The target is a DNA-binding protein.

Target sequence: MSGNVWMFSDEIDDEDLEFMSHDYVTYNMACEYYRLGIKPVVCMAHEAGAVYKIRKKVLIRRSIFEAYLREQRKI

Starting minibinder sequence: PPIRFSPAELANEREMLYALIRFLRERGRISDEQFERAERAKRSDAFIQRFASARENLRRAEGGKPLSASQFANLLILALEQQ

A model of the two together, with the target as the first chain:
């Protein structure tokens, strides 16, 4: 079933800490961590307003993206 | 420059901080007293922003590497000392 992420688990591990240490993550990092396809990640990141261009890289602002995911779960 | 969080981001960062302090206490990295202080401190938006800024500063000082449990514990303890 769905994998454990820090937002939906009572226990976190070292991999959660590694992800949590980043204010900005790449699309690939988000896909790997959340176990989501690239299309859903890109779509949700844009809808959330979490896509930022920083030093010529396109990154996801983690706090905004996660706030969006948390909101979606409540629905 | 310091990152400003929206209300929704602050709520998310607060939940993340809660998960972190529980992890650190369970692993014996912080005392019960430090845990209680952190539980109170996480209610403060200013504390959340200071902690997030310190987290990013340390990550950059470490060459962009992810932070360890010990590094997170030290960040938390130092942030509590600054209140």
């Amino acid at each position: 079933m769905s994998g454990n992420v820090w937002m939906f688990s009572d226990e976190i591990d070292d991999e959660d800490l590694e992800f949590m240490s980043h204010d900005y993550v790449t699309y690939n990092m988000a896909c790997e961590y959340y176990r989501l396809g690239i299309k859903p990640v890109v779509c949700m990141a844009h809808e959330a307003g979490a896509v930022y261009k920083i030093r010529k890289k396109v990154l996801i602002r983690r706090s905004i993206f996660e706030a969006y995911l948390r909101e979606q779960r409540k629905i | 420059p310091p990152i400003r969080f929206s209300p929704a981001e602050l709520a998310n960062e607060r939940e993340m901080l809660y998960a972190l302090i529980r992890f650190l206490r369970e692993r014996g990295r912080i005392s019960d007293e430090q845990f209680e202080r952190a539980e109170r401190a996480k209610r403060s938006d200013a504390f959340i922003q200071r902690f997030a800024s310190a987290r990013e500063n340390l990550r950059r000082a470490e060459g962009g590497k992810p932070l360890s449990a010990s590094q997170f514990a030290n960040l938390l303890i130092l942030a509590l000392e600054q209140q």

All structures and binding outcomes here were predicted by computation, and none came from an experiment.

The first design carried p.Phe23Glu/p.Arg55Tyr: predicted binding deteriorated sharply versus the starting binder. Binder Phe23 had rested against target Ile12 and Leu17, while binder Arg55 had formed a salt bridge with target Asp23. The variant had no reliable bound structure. A charge beside hydrophobic residues or the missing salt bridge could have been responsible, and the starting binder remained the current lead.

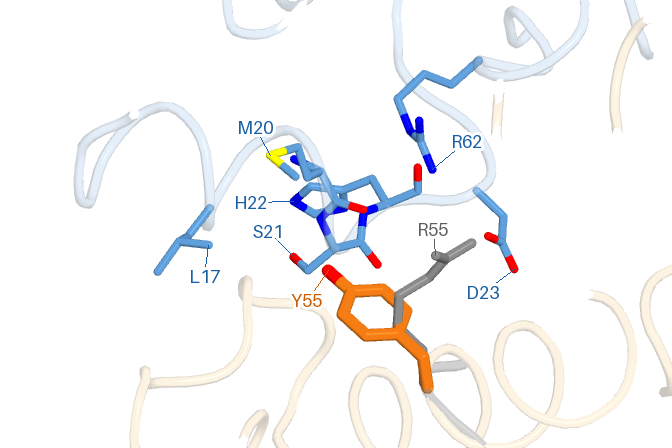
Binder p.Arg55Tyr is overlaid on the earlier pose, with the old side chain gray, the new one orange, and target residues including Ser21, Asp23 and Arg62 blue. Here and below, any dashes link polar atoms that lie close in one sampled model; some don't hold up in repeat predictions, and the text doesn't count them.

Next came p.Asn12Trp, and predicted binding worsened greatly. Asn12, in the binder's first helix, had hydrogen-bonded to target Glu66 and Arg70 and nestled against target Trp6. The variant could not be placed with confidence, perhaps because a bulky indole cannot reproduce the bonds of a small amide.

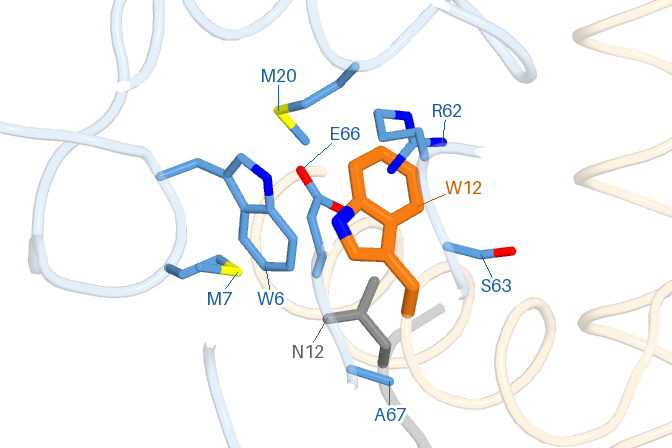
Binder p.Asn12Trp is overlaid on the earlier pose near target Trp6, Ser63 and Glu66.

For the binder in complex with the target, p.Met16Gln was predicted to reduce affinity severely. Binder Met16, a turn further along, had lain against target Trp6, Met20 and Arg62. No dependable complex emerged with glutamine, which is similar in length but polar, suggesting that this patch prefers a hydrophobic partner.

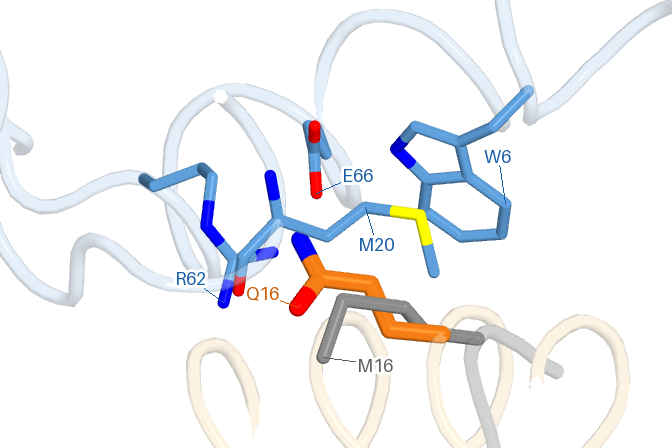
Binder p.Met16Gln is overlaid on the earlier pose among target Trp6, Met20 and Arg62.

It seemed that p.Glu13Ala/p.Glu56Asp, placed in the current lead, was highly unfavorable to modelled binding. Alanine removed the charge with which binder Glu13 had paired with target Arg62, while aspartate kept binder position 56 negative near target Asp23. The lost salt bridge was the likelier culprit, but the binding arrangement was uncertain and the mutations came together.

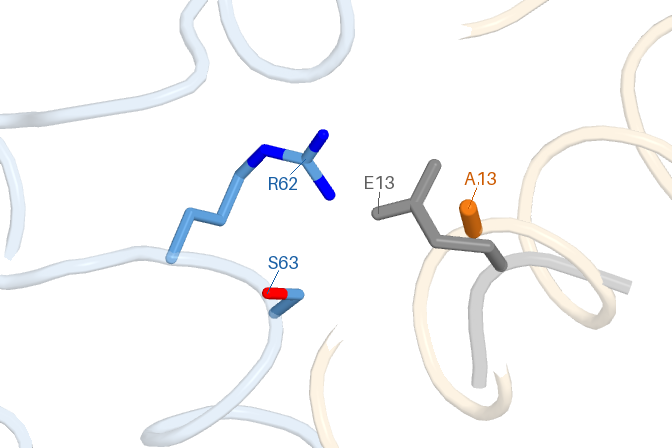
Binder p.Glu13Ala is overlaid on the earlier pose beside target Arg62 and Ser63.

With p.Glu56Ile/p.Ala69Lys, computed binding fell far below that of the current lead. Locally, both looked sensible: binder Ile56 replaced a like-charge pairing with packing against target Asp23, and Lys69, in the binder's fourth helix, gained a salt bridge to target Asp14. Elsewhere, however, binder Arg4 lost its backbone hydrogen bond to target Arg61, and binder Asn12 and Glu13 lost packing against target Glu66 and Ser63, respectively. Those losses may have outweighed the gains.

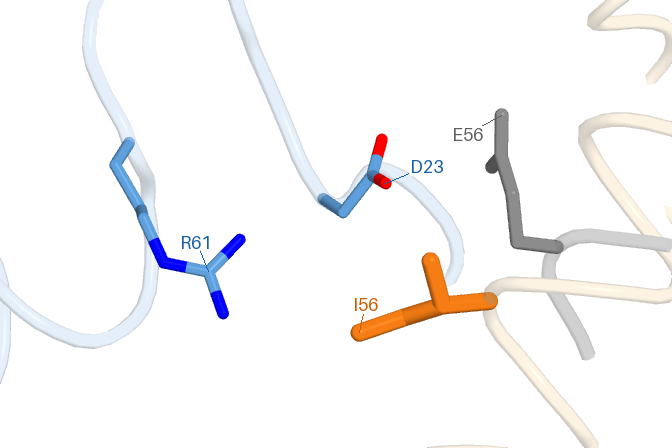
Binder p.Glu56Ile is shown with target Asp23 and Arg61.

Then it was the turn of p.Glu15Ala, and predicted binding became much worse. Binder Glu15 had leaned on target Trp6 and Arg70, which alanine hardly reached. Binder Asn12 also lost packing against target Trp6, as did binder Met16 against target Arg62, so the longer side chain probably helped seat this stretch of helix.

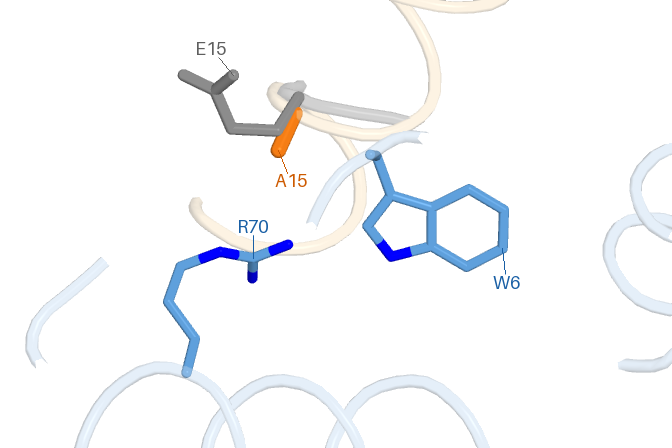
Binder p.Glu15Ala is shown with target Trp6 and Arg70.

In the modelled complex, p.Arg27Glu was a strongly affinity-reducing change. Binder Arg27 had only grazed target Asp14, and glutamate made no lasting contact. Other contacts along the helix went too, including the salt bridge from binder Glu13 to target Arg62. Repulsion from this acidic part of the target may have shifted the helix.

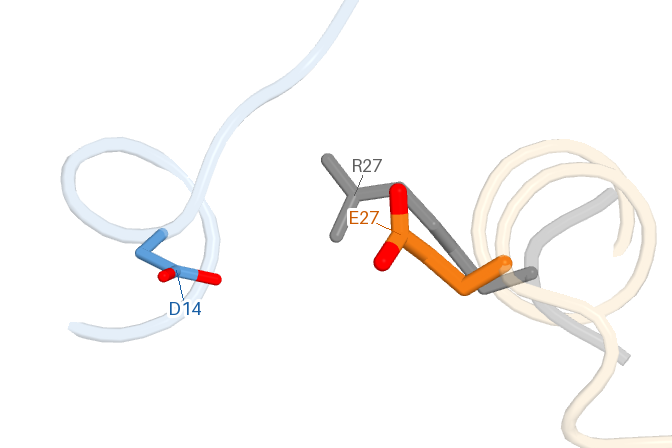
Binder p.Arg27Glu is shown with target Asp14.

Placing p.Arg59Lys/p.Pro66Phe in the current lead appeared very unfavorable to predicted binding. Arg59, in the binder's third helix, had touched target His22, and Pro66, in the following loop, had sat against target Glu18. Replacing a rigid proline with a large aromatic residue might have disturbed the loop, but there was no trustworthy complex to inspect, and neither mutation could be singled out.

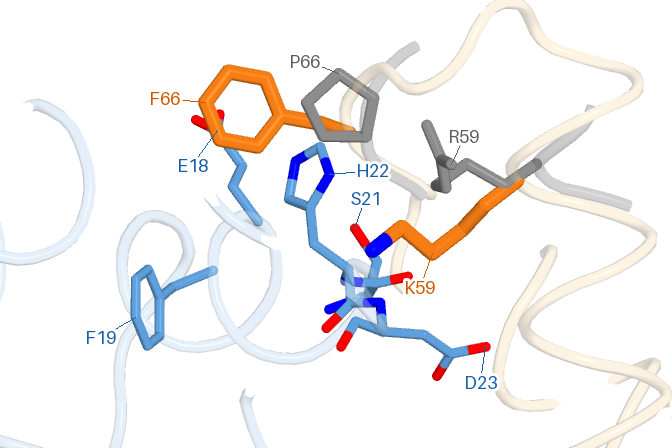
Binder p.Arg59Lys/p.Pro66Phe is overlaid on the earlier pose near target Glu18, Ser21 and His22.

The next design carried p.Phe23Ser/p.Gly64Ala: predicted binding improved over the current lead. Binder Ser23 kept contact with target Ile12 but gave up Leu17, and binder Ala64, in a loop, had no steady partner. Meanwhile, binder Arg27 gained a hydrogen bond to the backbone of target Ile12 and a salt bridge with target Asp14, and binder Leu67 gained a backbone hydrogen bond to target Ser21. The smaller serine may have made room for the arginine, or alanine may have steadied the loop. Both mutations were carried forward in the new lead.

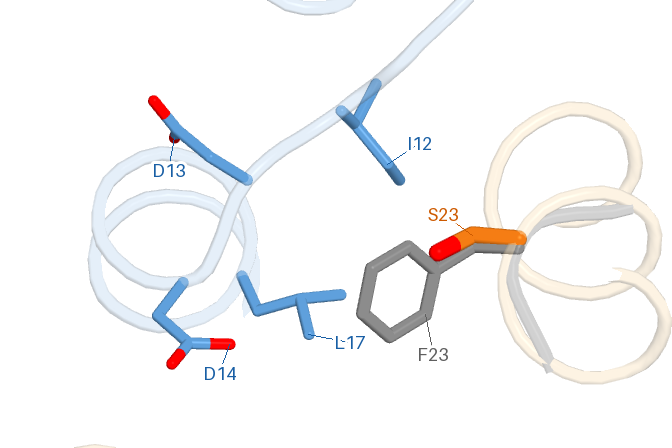
Binder p.Phe23Ser is shown with target Ile12, Asp14 and Leu17.

When p.Glu13Arg was examined, predicted binding worsened drastically. Binder Glu13 had paired with target Arg62 and lain against target Ser63, and the variant found no convincing position on the target. Reversing the charge plausibly turned attraction into repulsion.

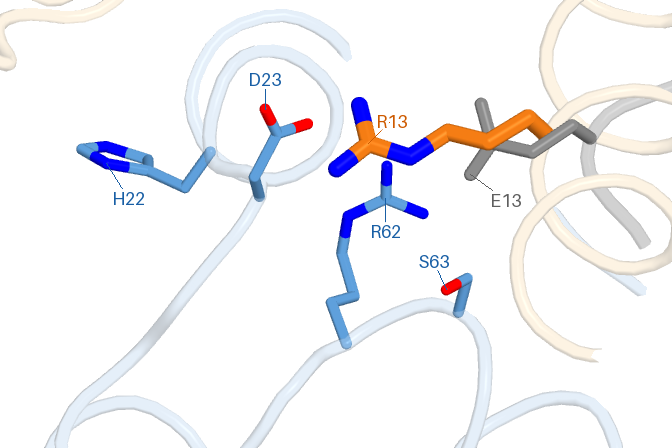
Binder p.Glu13Arg is overlaid on the earlier pose near target Arg62 and Ser63.

For the bound minibinder, p.Asn12Arg brought a large reduction in expected affinity. The new arginine reached target Glu66, Ala67 and Arg70, but lacked asparagine's hydrogen bonds and put a positive charge beside target Arg70. A new salt bridge between binder Glu15 and that same target arginine apparently did not compensate.

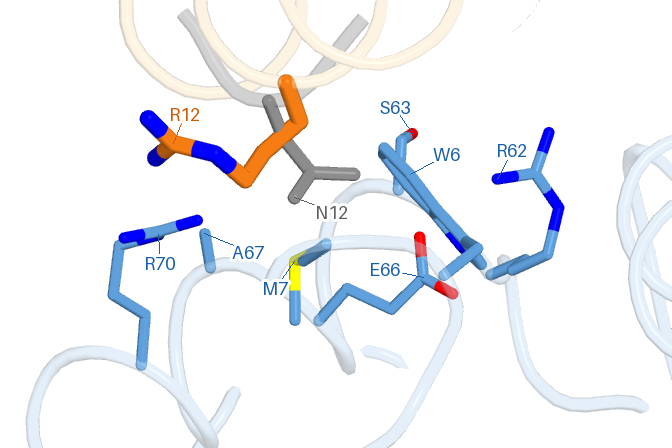
Binder p.Asn12Arg is shown with target Trp6, Glu66, Ala67 and Arg70.

It seemed that p.Phe5Ile, added to the current lead, was unfavorable to predicted binding. Phe5, in the binder's opening loop, had only brushed target Arg61 and Ser63 in this lead, and isoleucine held no stable contact. Binder Arg59 actually gained hydrogen bonds to target Ser21 and His22, so the contacts did not readily explain the decline.

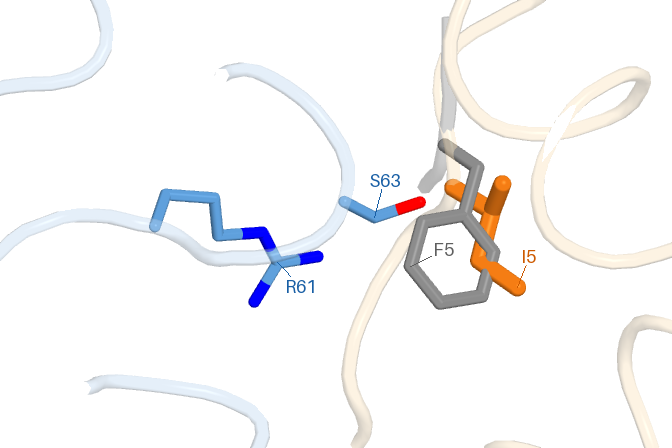
Binder p.Phe5Ile is shown with target Arg61 and Ser63.

With p.Asn12Ala/p.Met16Arg, modelled binding deteriorated steeply versus the current lead. Alanine could not supply binder Asn12's side-chain hydrogen bonds, and arginine brought a positive charge to where binder Met16 had met target Trp6, Met20 and Arg62. Either could explain why no reliable complex emerged.

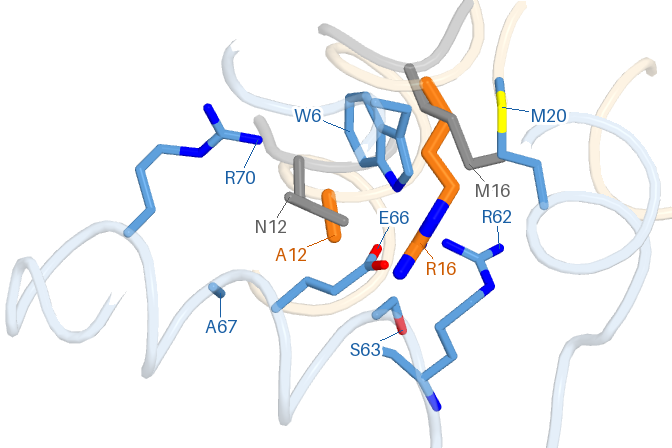
Binder p.Asn12Ala/p.Met16Arg is overlaid on the earlier pose near target Trp6, Met20, Arg62 and Glu66.

It was p.Arg55Tyr that came next, this time alone, and predicted binding was far worse. Binder Arg55 had touched target Ser21 and paired with target Asp23, despite the like charge of target Arg62 nearby. With neutral tyrosine the binder's placement became uncertain, suggesting that the salt bridge was worth that repulsion. This mutation might therefore have been enough to explain the first design's decline.

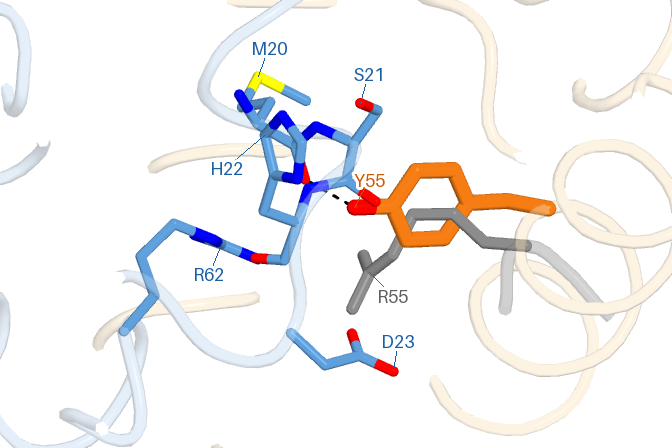
Binder p.Arg55Tyr is shown with target Ser21, Asp23 and Arg62.

In the computed complex, p.Pro66Asn was roughly affinity-neutral. Binder Asn66 preserved proline's contact with target Glu18 and added a hydrogen bond to target His22. Such a bond may gain little when it competes with water. The current lead kept its proline.

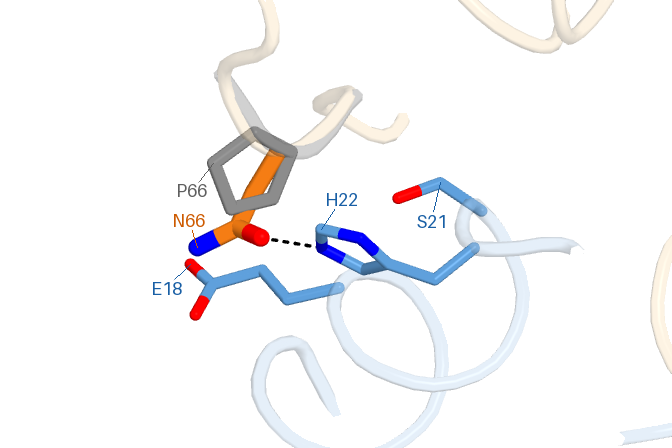
Binder p.Pro66Asn is shown with target Glu18, Ser21 and His22.

Placed in the current lead, p.Leu20Ile appeared favorable to predicted binding. Leu20, in the binder's first helix, had scarcely reached target Leu17 and Met20, whereas isoleucine settled against both. The two side chains are the same size, but isoleucine branches closer to the backbone, which probably fitted this hydrophobic surface better. The mutation was carried forward.

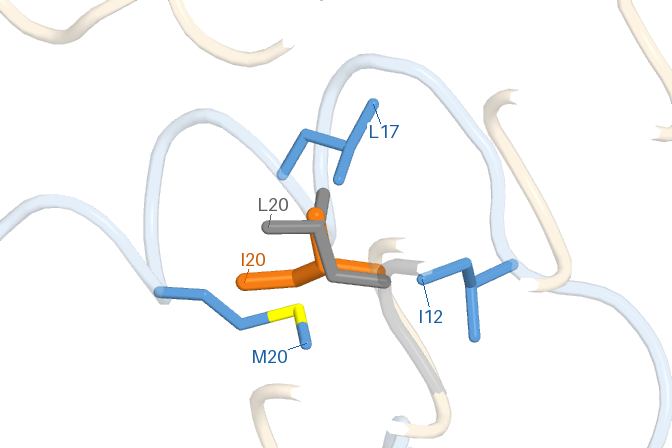
Binder p.Leu20Ile is shown with target Ile12, Leu17 and Met20.

Then came p.Asn12Tyr: predicted binding dropped far below that of the current lead. Binder Tyr12 lay against target Trp6 and Ser63 and hydrogen-bonded to target Arg62 and Glu66, but no longer to Arg70. Binder Glu9 lost its hold on target Ser63, and binder Arg4 lost its backbone bond to target Arg61. The large ring seemed to make its own contacts at its neighbors' expense, and it was not kept.

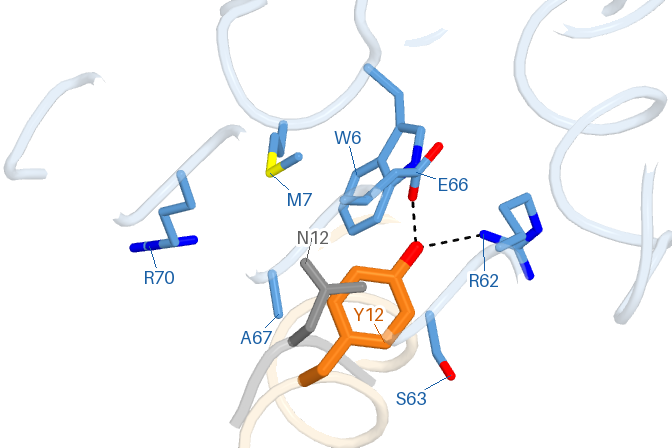
Binder p.Asn12Tyr is shown with target Trp6, Arg62, Ser63, Glu66 and Arg70.

The best design overall was p.Leu20Ile/p.Phe23Ser/p.Gly64Ala, which had a confidently modelled interface and was predicted to bind far better than the starting binder.

Final sequence: PPIRFSPAELANEREMLYAIIRSLRERGRISDEQFERAERAKRSDAFIQRFASARENLRRAEGAKPLSASQFANLLILALEQQ

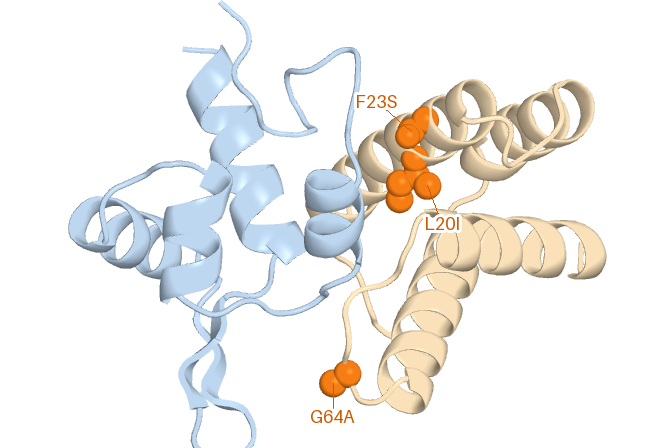
The whole final complex is shown with the target pale blue, the binder pale orange, and the side chains of p.Leu20Ile/p.Phe23Ser/p.Gly64Ala as orange spheres.

Against this target, the predictions favored a binder whose first helix carried most of the interface. At its center they favored hydrophobic side chains of a particular shape, with binder Met16 against target Trp6 and Met20, and binder Ile20 against target Leu17 and Met20. Beside these, they favored the binder's compact Asn12 for hydrogen bonds to target Glu66 and Arg70, and its Glu15 for reaching target Trp6 and Arg70.

Around that center, the best design matched charges: binder Glu13 with target Arg62, binder Arg27 with target Asp14, and binder Arg55, from the third helix, with target Asp23. Binder Glu9 also paired with target Arg61, and binder Leu67 and Phe72 covered target Ser21, though these positions were never varied. The binder's small Ser23 and Ala64 were favored as a pair, and its position 66 accepted either proline or asparagine.

The predictions argued against bulky residues at binder position 12, polar ones at 16, trimming 15 to alanine, reversing the charge at 13 or 27, tyrosine at 55 and, less strongly, isoleucine at 5. They also disfavored new contacts that came at the cost of those already made by the first helix.